# Side-chain substitutions in a helical minibinder against RimM

The binding site on ribosome maturation factor RimM posed a mixed chemical problem. Its strands and loops placed hydrophobic side chains among charged groups and exposed backbone, so a binder had to cover nonpolar surface without stranding polar atoms. All structures and binding effects described here were computed, not measured.

Target sequence: MDKYFLIGKVVNTQGLKGDVRVVPSTYDKHRFELLDYILLENPADKSRVKYNIDKVWYNKTFVILKLEGVNDIAIAERLKNLDIVIPEELGSPLEDDEYYIRDLYDTDVYDENGEMLGKIVDILSTGSNDVYIIENKEKGELLIPAIKECIKQVDIENRKMIIHVMEGLEWQ

Starting 66-residue binder: SDAERGEAALDMFVKLIEDEKPQQAIRYLKEQIKLAQTPEVKANLESALRIAKFMYVDQMVDERRR

A model of the two together, with the target as the first chain:
């Protein structure tokens, strides 16, 4: 019923003043600057606590957050491994080359030559580009961004999809 | 213990992401999830795996758009 987008994960503390180090799961990590707050979610029980964002900055791959009320390293350490989510209402508008079709699981997926690749078993929702997880019993998982460059045809009624497999994407 | 193994796995996940090796993080986490014995450890590793999968796709998309 209520839907949340996964936008990152707290992976460590940063410094001694209670900042947290985050691995983002959004293409536009500057998005954190546009948010007034986030929810920290425990992945085991899905409990959520709201934190206002005081300050955002960046370190290579990581986002560093100063969260209101989190003022020393001991408090910040208790936030390690929590997921960062936002309510669906705070999600970014879709880009022109993005697809929102979230109930595509069990869709049969083919490449442009007509070869059967597998079936969609999961969709990673980040509030920007979704990632489709295609399972093949022999090859493993193929991870496809839900963008127009990759998604060539969708037939929801017949549960079929034709994709372009980007060069360099490998079965996992 | 299961909790100690889970924490070590999450530390390795962070190191692999820091080294910009999300594909290796995916493979590593899949193996560690098979070893997880409690629902809490499994949930934490599965959450990290979803992040690693996104980071891999993001890396591949970014490399093509260079």
């Amino acid at each position: 019923m209520d839907k949340y987008f996964l936008i990152g994960k707290v992976v460590n503390t940063q410094g001694l003043k209670g900042d947290v180090r985050v691995v983002p799961s959004t293409y536009d990590k500057h998005r954190f600057e546009l948010l007034d707050y986030i929810l920290l979610e425990n992945p085991a029980d899905k409990s959520r606590v709201k934190y206002n964002i005081d300050k955002v900055w960046y370190n290579k791959t990581f986002v560093i957050l100063k969260l209101e009320g989190v003022n020393d390293i001991a408090i910040a350490e208790r936030l390690k491994n929590l997921d960062i989510v936002i309510p669906e209402e705070l999600g970014s508008p879709l880009e022109d080359d993005e697809y929102y079709i979230r109930d595509l699981y069990d869709t049969d997926v083919y490449d442009e030559n007509g070869e059967m690749l597998g079936k969609i078993v999961d969709i990673l929702s980040t509030g920007s580009n979704d990632v489709y997880i295609i399972e093949n019993k022999e090859k493993g998982e193929l991870l496809i961004p839900a963008i127009k460059e990759c998604i060539k045809q969708v037939d929801i009624e017949n549960r079929k999809m034709i994709i372009h497999v980007m060069e360099g994407l490998e079965w996992q | 213990s299961d909790a100690e193994r889970g924490e070590a796995a999450l530390d390795m996940f962070v190191k692999l992401i820091e080294d910009e090796k999300p594909q290796q993080a995916i493979r590593y986490l899949k193996e560690q999830i098979k070893l997880a014995q409690t629902p809490e450890v499994k949930a934490n590793l599965e959450s990290a795996l979803r992040i690693a999968k996104f980071m891999y796709v993001d890396q591949m998309v970014d490399e093509r758009r260079r």

Each design added one mutation to the reference, the best design up to that point.

## V14M

Binder V14, in helix 1, rested against target V11. Replacing it with methionine left predicted affinity about the same. The longer side chain also reached target F62, and binder L10 met target N81, but the extra packing brought no evident benefit.

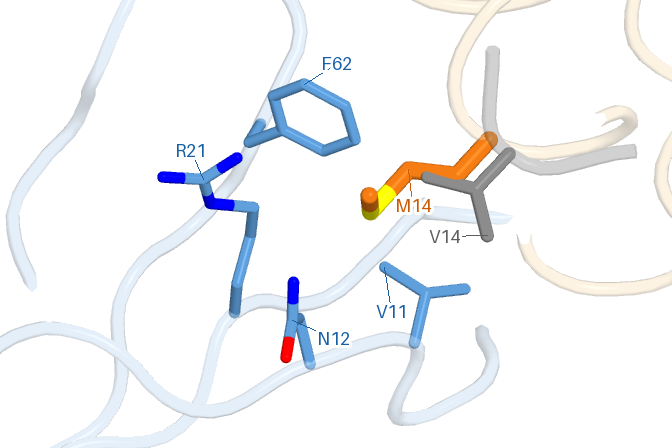
V14M is shown near target V11 and F62, with the old side chain gray, the new one orange and target residues blue. Each close-up shows one of several predicted models, with close polar atoms joined by dashes; the discussion ignores those that don't recur across predictions.

## F54G

In helix 3, F54 lay across target S25, T26, Y27 and T126. Mutation to glycine was predicted to have little effect on binding. G54 only grazed the target, while binder M55 gained packing and a backbone hydrogen bond with target S25, and binder E7 paired with target K80. These gains may have offset the loss of the ring.

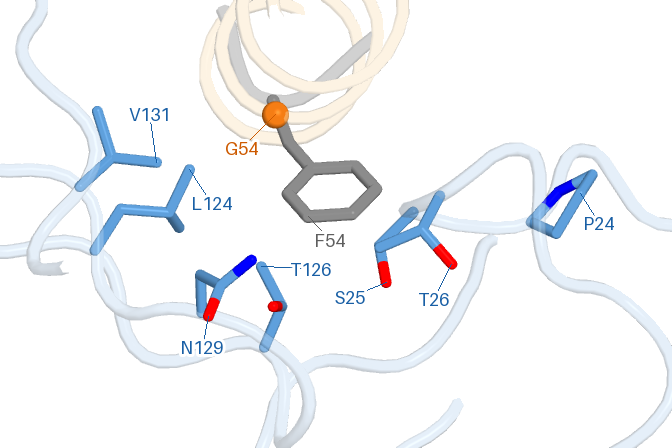
F54G is shown with target S25, T26 and T126.

## Q23S

Q23, in helix 2, hydrogen-bonded to target E170 and touched Q172. The serine design came out level in the prediction. S23 hydrogen-bonded to target Q172 instead, plausibly an even exchange of polar contacts.

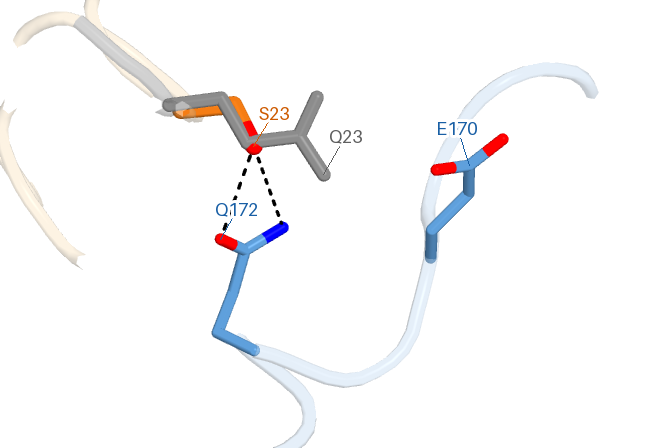
Q23S is shown beside target E170 and Q172.

## V61M

V61, late in helix 3, contacted target P145 and M166. Predicted affinity held steady with methionine. M61 kept target P145 and traded M166 for I147, apparently exchanging one hydrophobic partner for a comparable one.

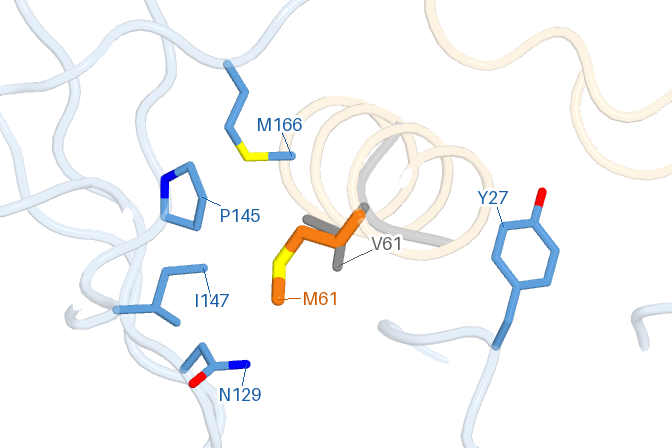
V61M is shown with target P145, I147 and M166.

## Q23E

Glutamate replaced the glutamine that contacted target E170 and Q172. Predicted binding was essentially unchanged. E23 lost the bond to E170, as might be expected of two carboxylates, but hydrogen-bonded to target Q172 and stayed in contact with it.

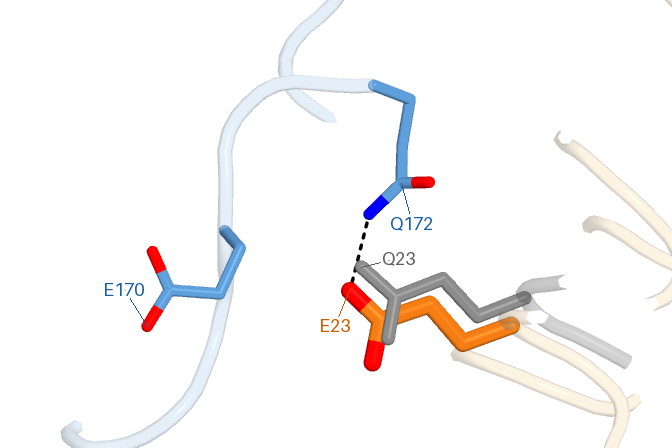
Q23E appears with target E170 and Q172.

## R27Q

Binder R27, in helix 2, only brushed target E170 and Q172. With glutamine there, predicted affinity neither rose nor fell appreciably. Q27 formed a hydrogen bond to target Q172, which may have been worth little in competition with water.

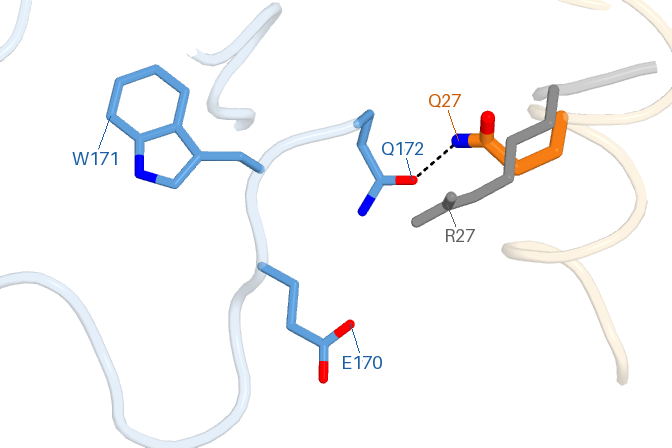
R27Q is shown near target E170, W171 and Q172.

## R27L

The same arginine, at the fringe of target E170 and Q172, was changed to leucine. This design ran even with the reference in the prediction. L27 found no lasting partner, and binder Q23 lost its packing against target Q172, suggesting that neither position contributed much.

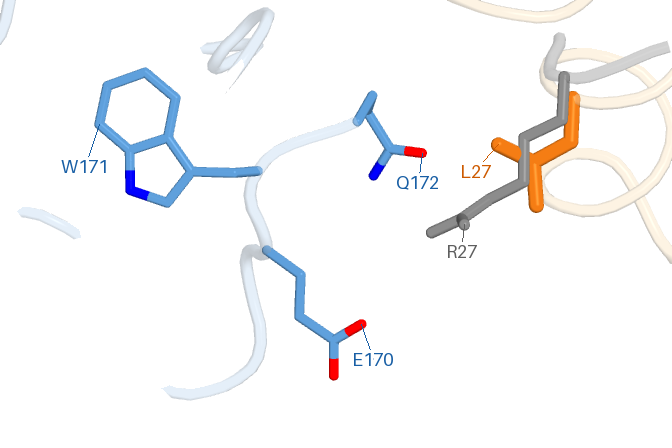
R27L appears beside target E170, W171 and Q172.

## F13E

F13, in helix 1, made only glancing contact with target V11. Glutamate made little difference to predicted affinity. E13 had no persistent target contact, and the ring had probably offered little to lose in this reference.

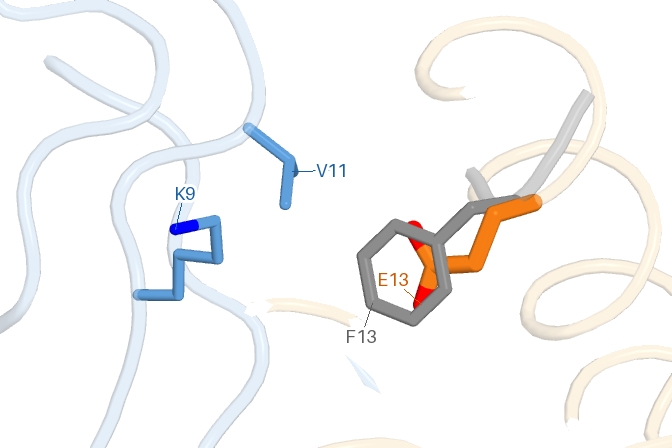
F13E is shown with target K9 and V11.

## R27A

Alanine removed most of binder R27, the side chain that skimmed target E170 and Q172. Predicted binding stayed where it was. A27 made no stable contact, and packing shifted slightly around binder Q23, K53 and F54. The tolerance of glutamine, leucine and alanine suggested that the positive charge was dispensable.

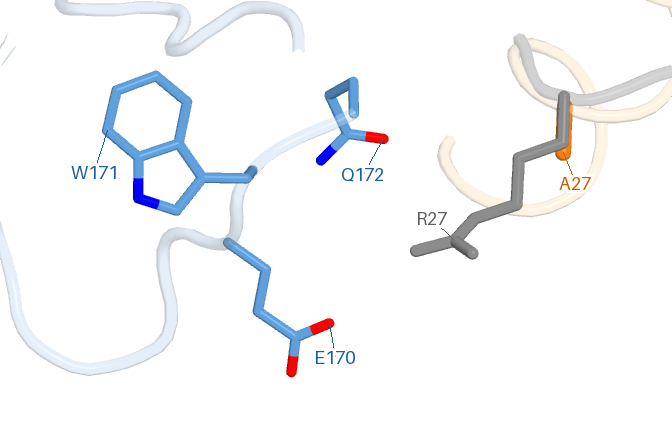
R27A is drawn with target E170, W171 and Q172.

## M55L

M55, in helix 3, sat loosely near target V23, P24 and T61. Mutation to leucine was predicted to boost binding, and this design became the reference.

L55 settled against the target loop at S25, T26 and Y27. Binder F13 gained contact with target V23, binder K53 with target L124, and binder E7 formed a salt bridge to target K80. Binder S47 and F54 lost their respective contacts with target P43 and T26. The branched, less flexible leucine probably fitted the loop better than methionine. The E7 bridge was an unlikely cause, since it had also appeared in several neutral designs.

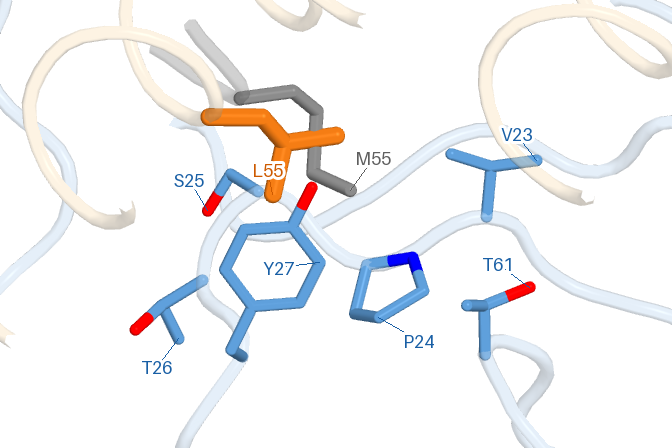
M55L is shown with target V23 through Y27 and T61.

## Q23M

Methionine replaced Q23, which still hydrogen-bonded to target E170 and touched Q172. Predicted affinity hardly moved. M23 made only faint contact, and binder Y56 lost its hold on target Q172, further suggesting that this terminal target residue mattered little.

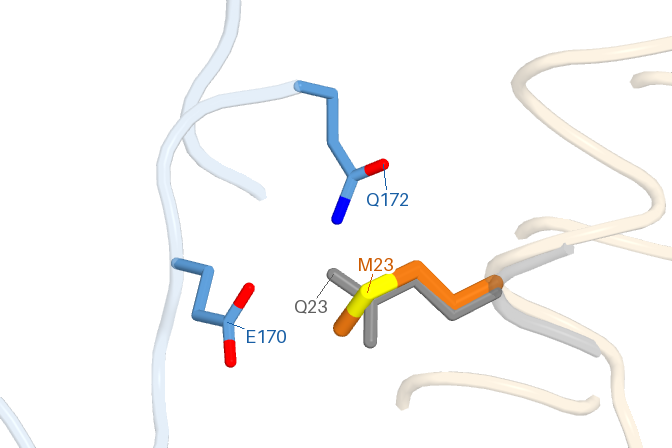
Q23M is shown near target E170 and Q172.

## S47Y

S47, in helix 3, hydrogen-bonded to target K9 and D83. With tyrosine in its place, predicted affinity fell sharply.

Y47 leaned on target K9 but made neither hydrogen bond, and the binder shifted on the target. Binder V14 lost target V11 and F62, binder L10 moved onto V11, and binder E7 switched from target K80 to R21. The ring was probably too large for a position where a small hydroxyl could reach both charged partners.

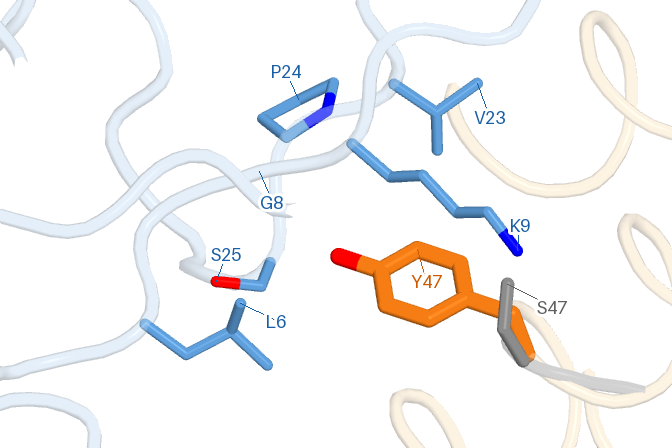
S47Y is shown with target L6, G8, K9 and S25, the old binder laid onto the new pose.

## F54S

In the reference carrying L55, F54 contacted target S25, L124, T126 and V131. The serine design came out ahead in the prediction and was carried forward.

S54 sat against target S25 and hydrogen-bonded to its backbone, while binder E18 gained a salt bridge to target K60. Because glycine had been neutral, the hydroxyl seemed a likelier explanation than removal of the ring alone. Glycine had been tested beside M55, however, so the comparison was imperfect.

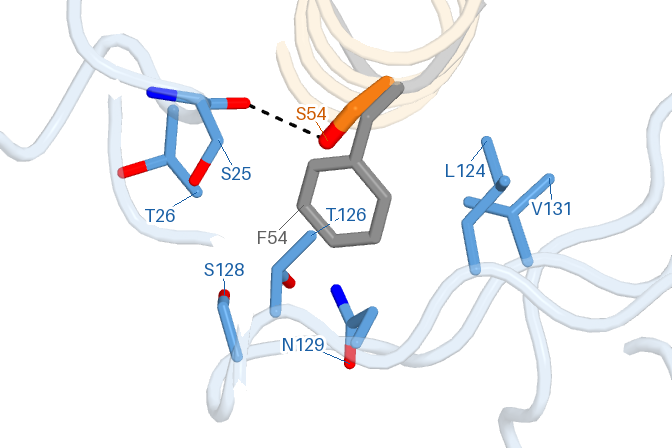
F54S is shown among target S25, L124, T126 and V131.

## L10M

L10, in helix 1, lay just within reach of target K9 and N81. Predicted affinity increased with methionine, and the mutation joined M55L and F54S in the reference.

M10 lay against target K9, and binder N44 gained hydrogen bonds to target K9 and N81, although binder V61 lost target M166. The unbranched methionine may have followed the lysine's hydrocarbon stem and helped position its amine for hydrogen bonding.

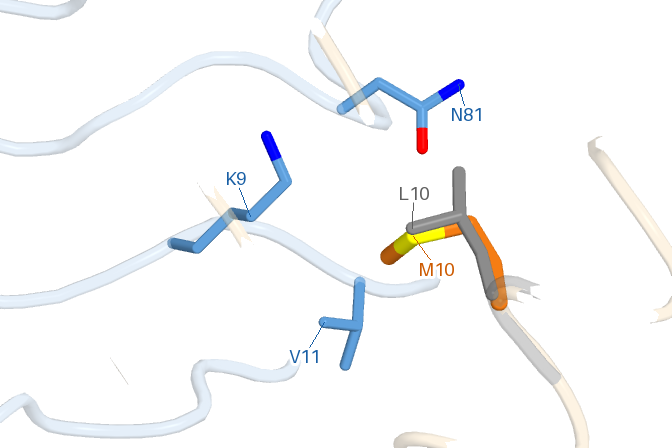
L10M appears with target K9, V11 and N81.

## E20M

E20, in a binder loop, touched target T61. Methionine was predicted to neither boost nor diminish binding. M20 contacted target Y27 instead, and binder D58 gained a hydrogen bond to target T26, so the interface seemed to have been rearranged without net gain.

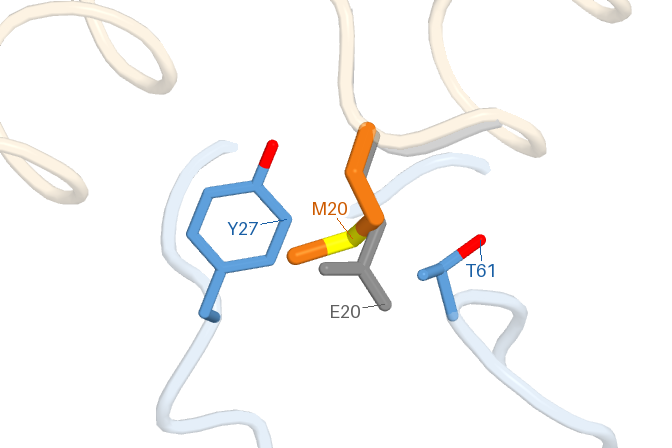
E20M is shown with target Y27 and T61.

## R50T

R50, in helix 3, formed a salt bridge with target D122, hydrogen-bonded to the I123 backbone and lay against L124. The threonine design roughly matched the reference in predicted affinity. T50 lost both polar bonds but contacted target L6 and L124, while binder I51 reached target K9 and binder D58 bonded to target T26. These additions may have compensated, or the cost of desolvating arginine may have limited its value.

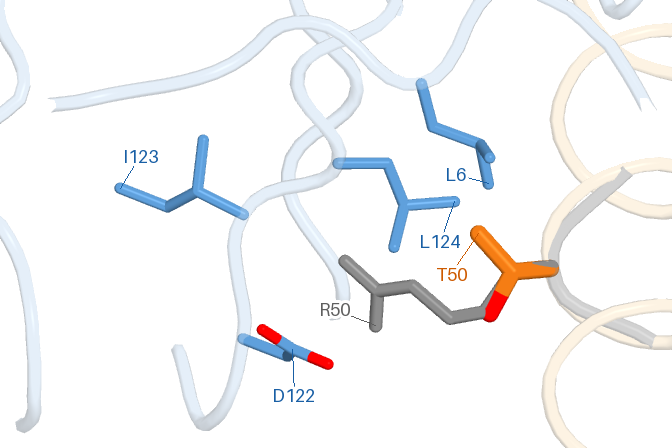
R50T is shown with target L6, D122, I123 and L124.

## K30H

K30, in helix 2, formed a salt bridge with target E141 and hydrogen-bonded to the Q172 backbone. Histidine produced no clear change in predicted binding. H30 kept only a marginal contact with target E141, and nothing was gained elsewhere. The contacts did not explain this tolerance.

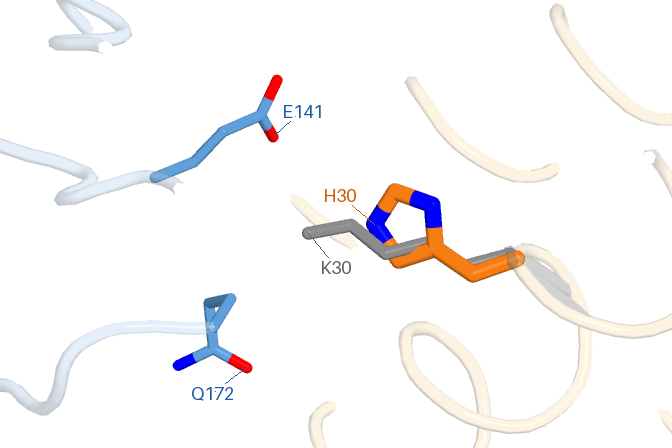
K30H appears beside target E141 and Q172.

## E7Q

E7, in helix 1, had no consistent target contact in this reference. Predicted affinity remained similar with glutamine. Q7 hydrogen-bonded to target N81, a bond that perhaps merely replaced one with water.

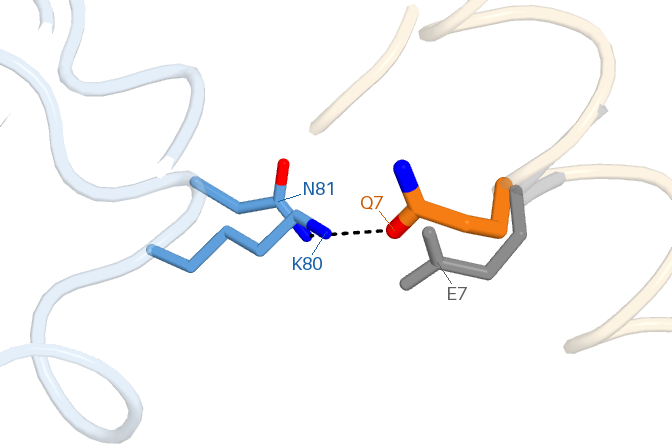
E7Q is shown near target K80 and N81.

## M55L, F54S and L10M together

The best design overall carried M55L, F54S and L10M. It came out far ahead of the starting design in the prediction, and its interface was modelled with confidence.

Final sequence: SDAERGEAAMDMFVKLIEDEKPQQAIRYLKEQIKLAQTPEVKANLESALRIAKSLYVDQMVDERRR

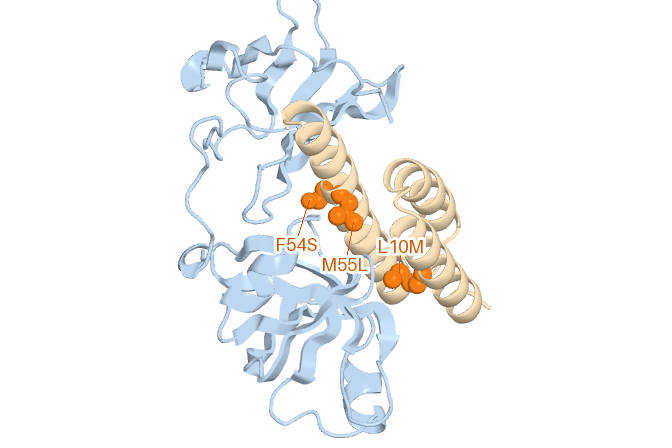
The final complex is shown with the target pale blue, the binder pale orange and the side chains changed by L10M, F54S and M55L as orange spheres.

## What the predictions favored

Helix 3 carried most of the interface. The predictions favored small hydroxyl side chains at binder positions 47 and 54, facing target K9 and D83 and the S25 backbone, respectively. They also favored leucine at 55 against the target S25–Y27 loop and, in helix 1, methionine at 10 against target K9.

Binder I51, Y56, V57, M60 and V61 covered hydrophobic target residues including L6, V131, L143, P145 and L169, while binder K53, R64 and R65 paired with target E141, E149 and D97. Of these binder positions only 61 was varied, so the roles of the others rested on modelled contacts alone.

Binder positions 23 and 27 accepted varied chemistry, and the salt bridges from 30 and 50 were individually dispensable. Extra hydrogen bonds to the target's terminus offered no predicted gain, nor did methionine at 14, 20 or 61. The change to avoid was a bulky ring at 47, where tyrosine displaced the binder and was predicted to diminish binding greatly.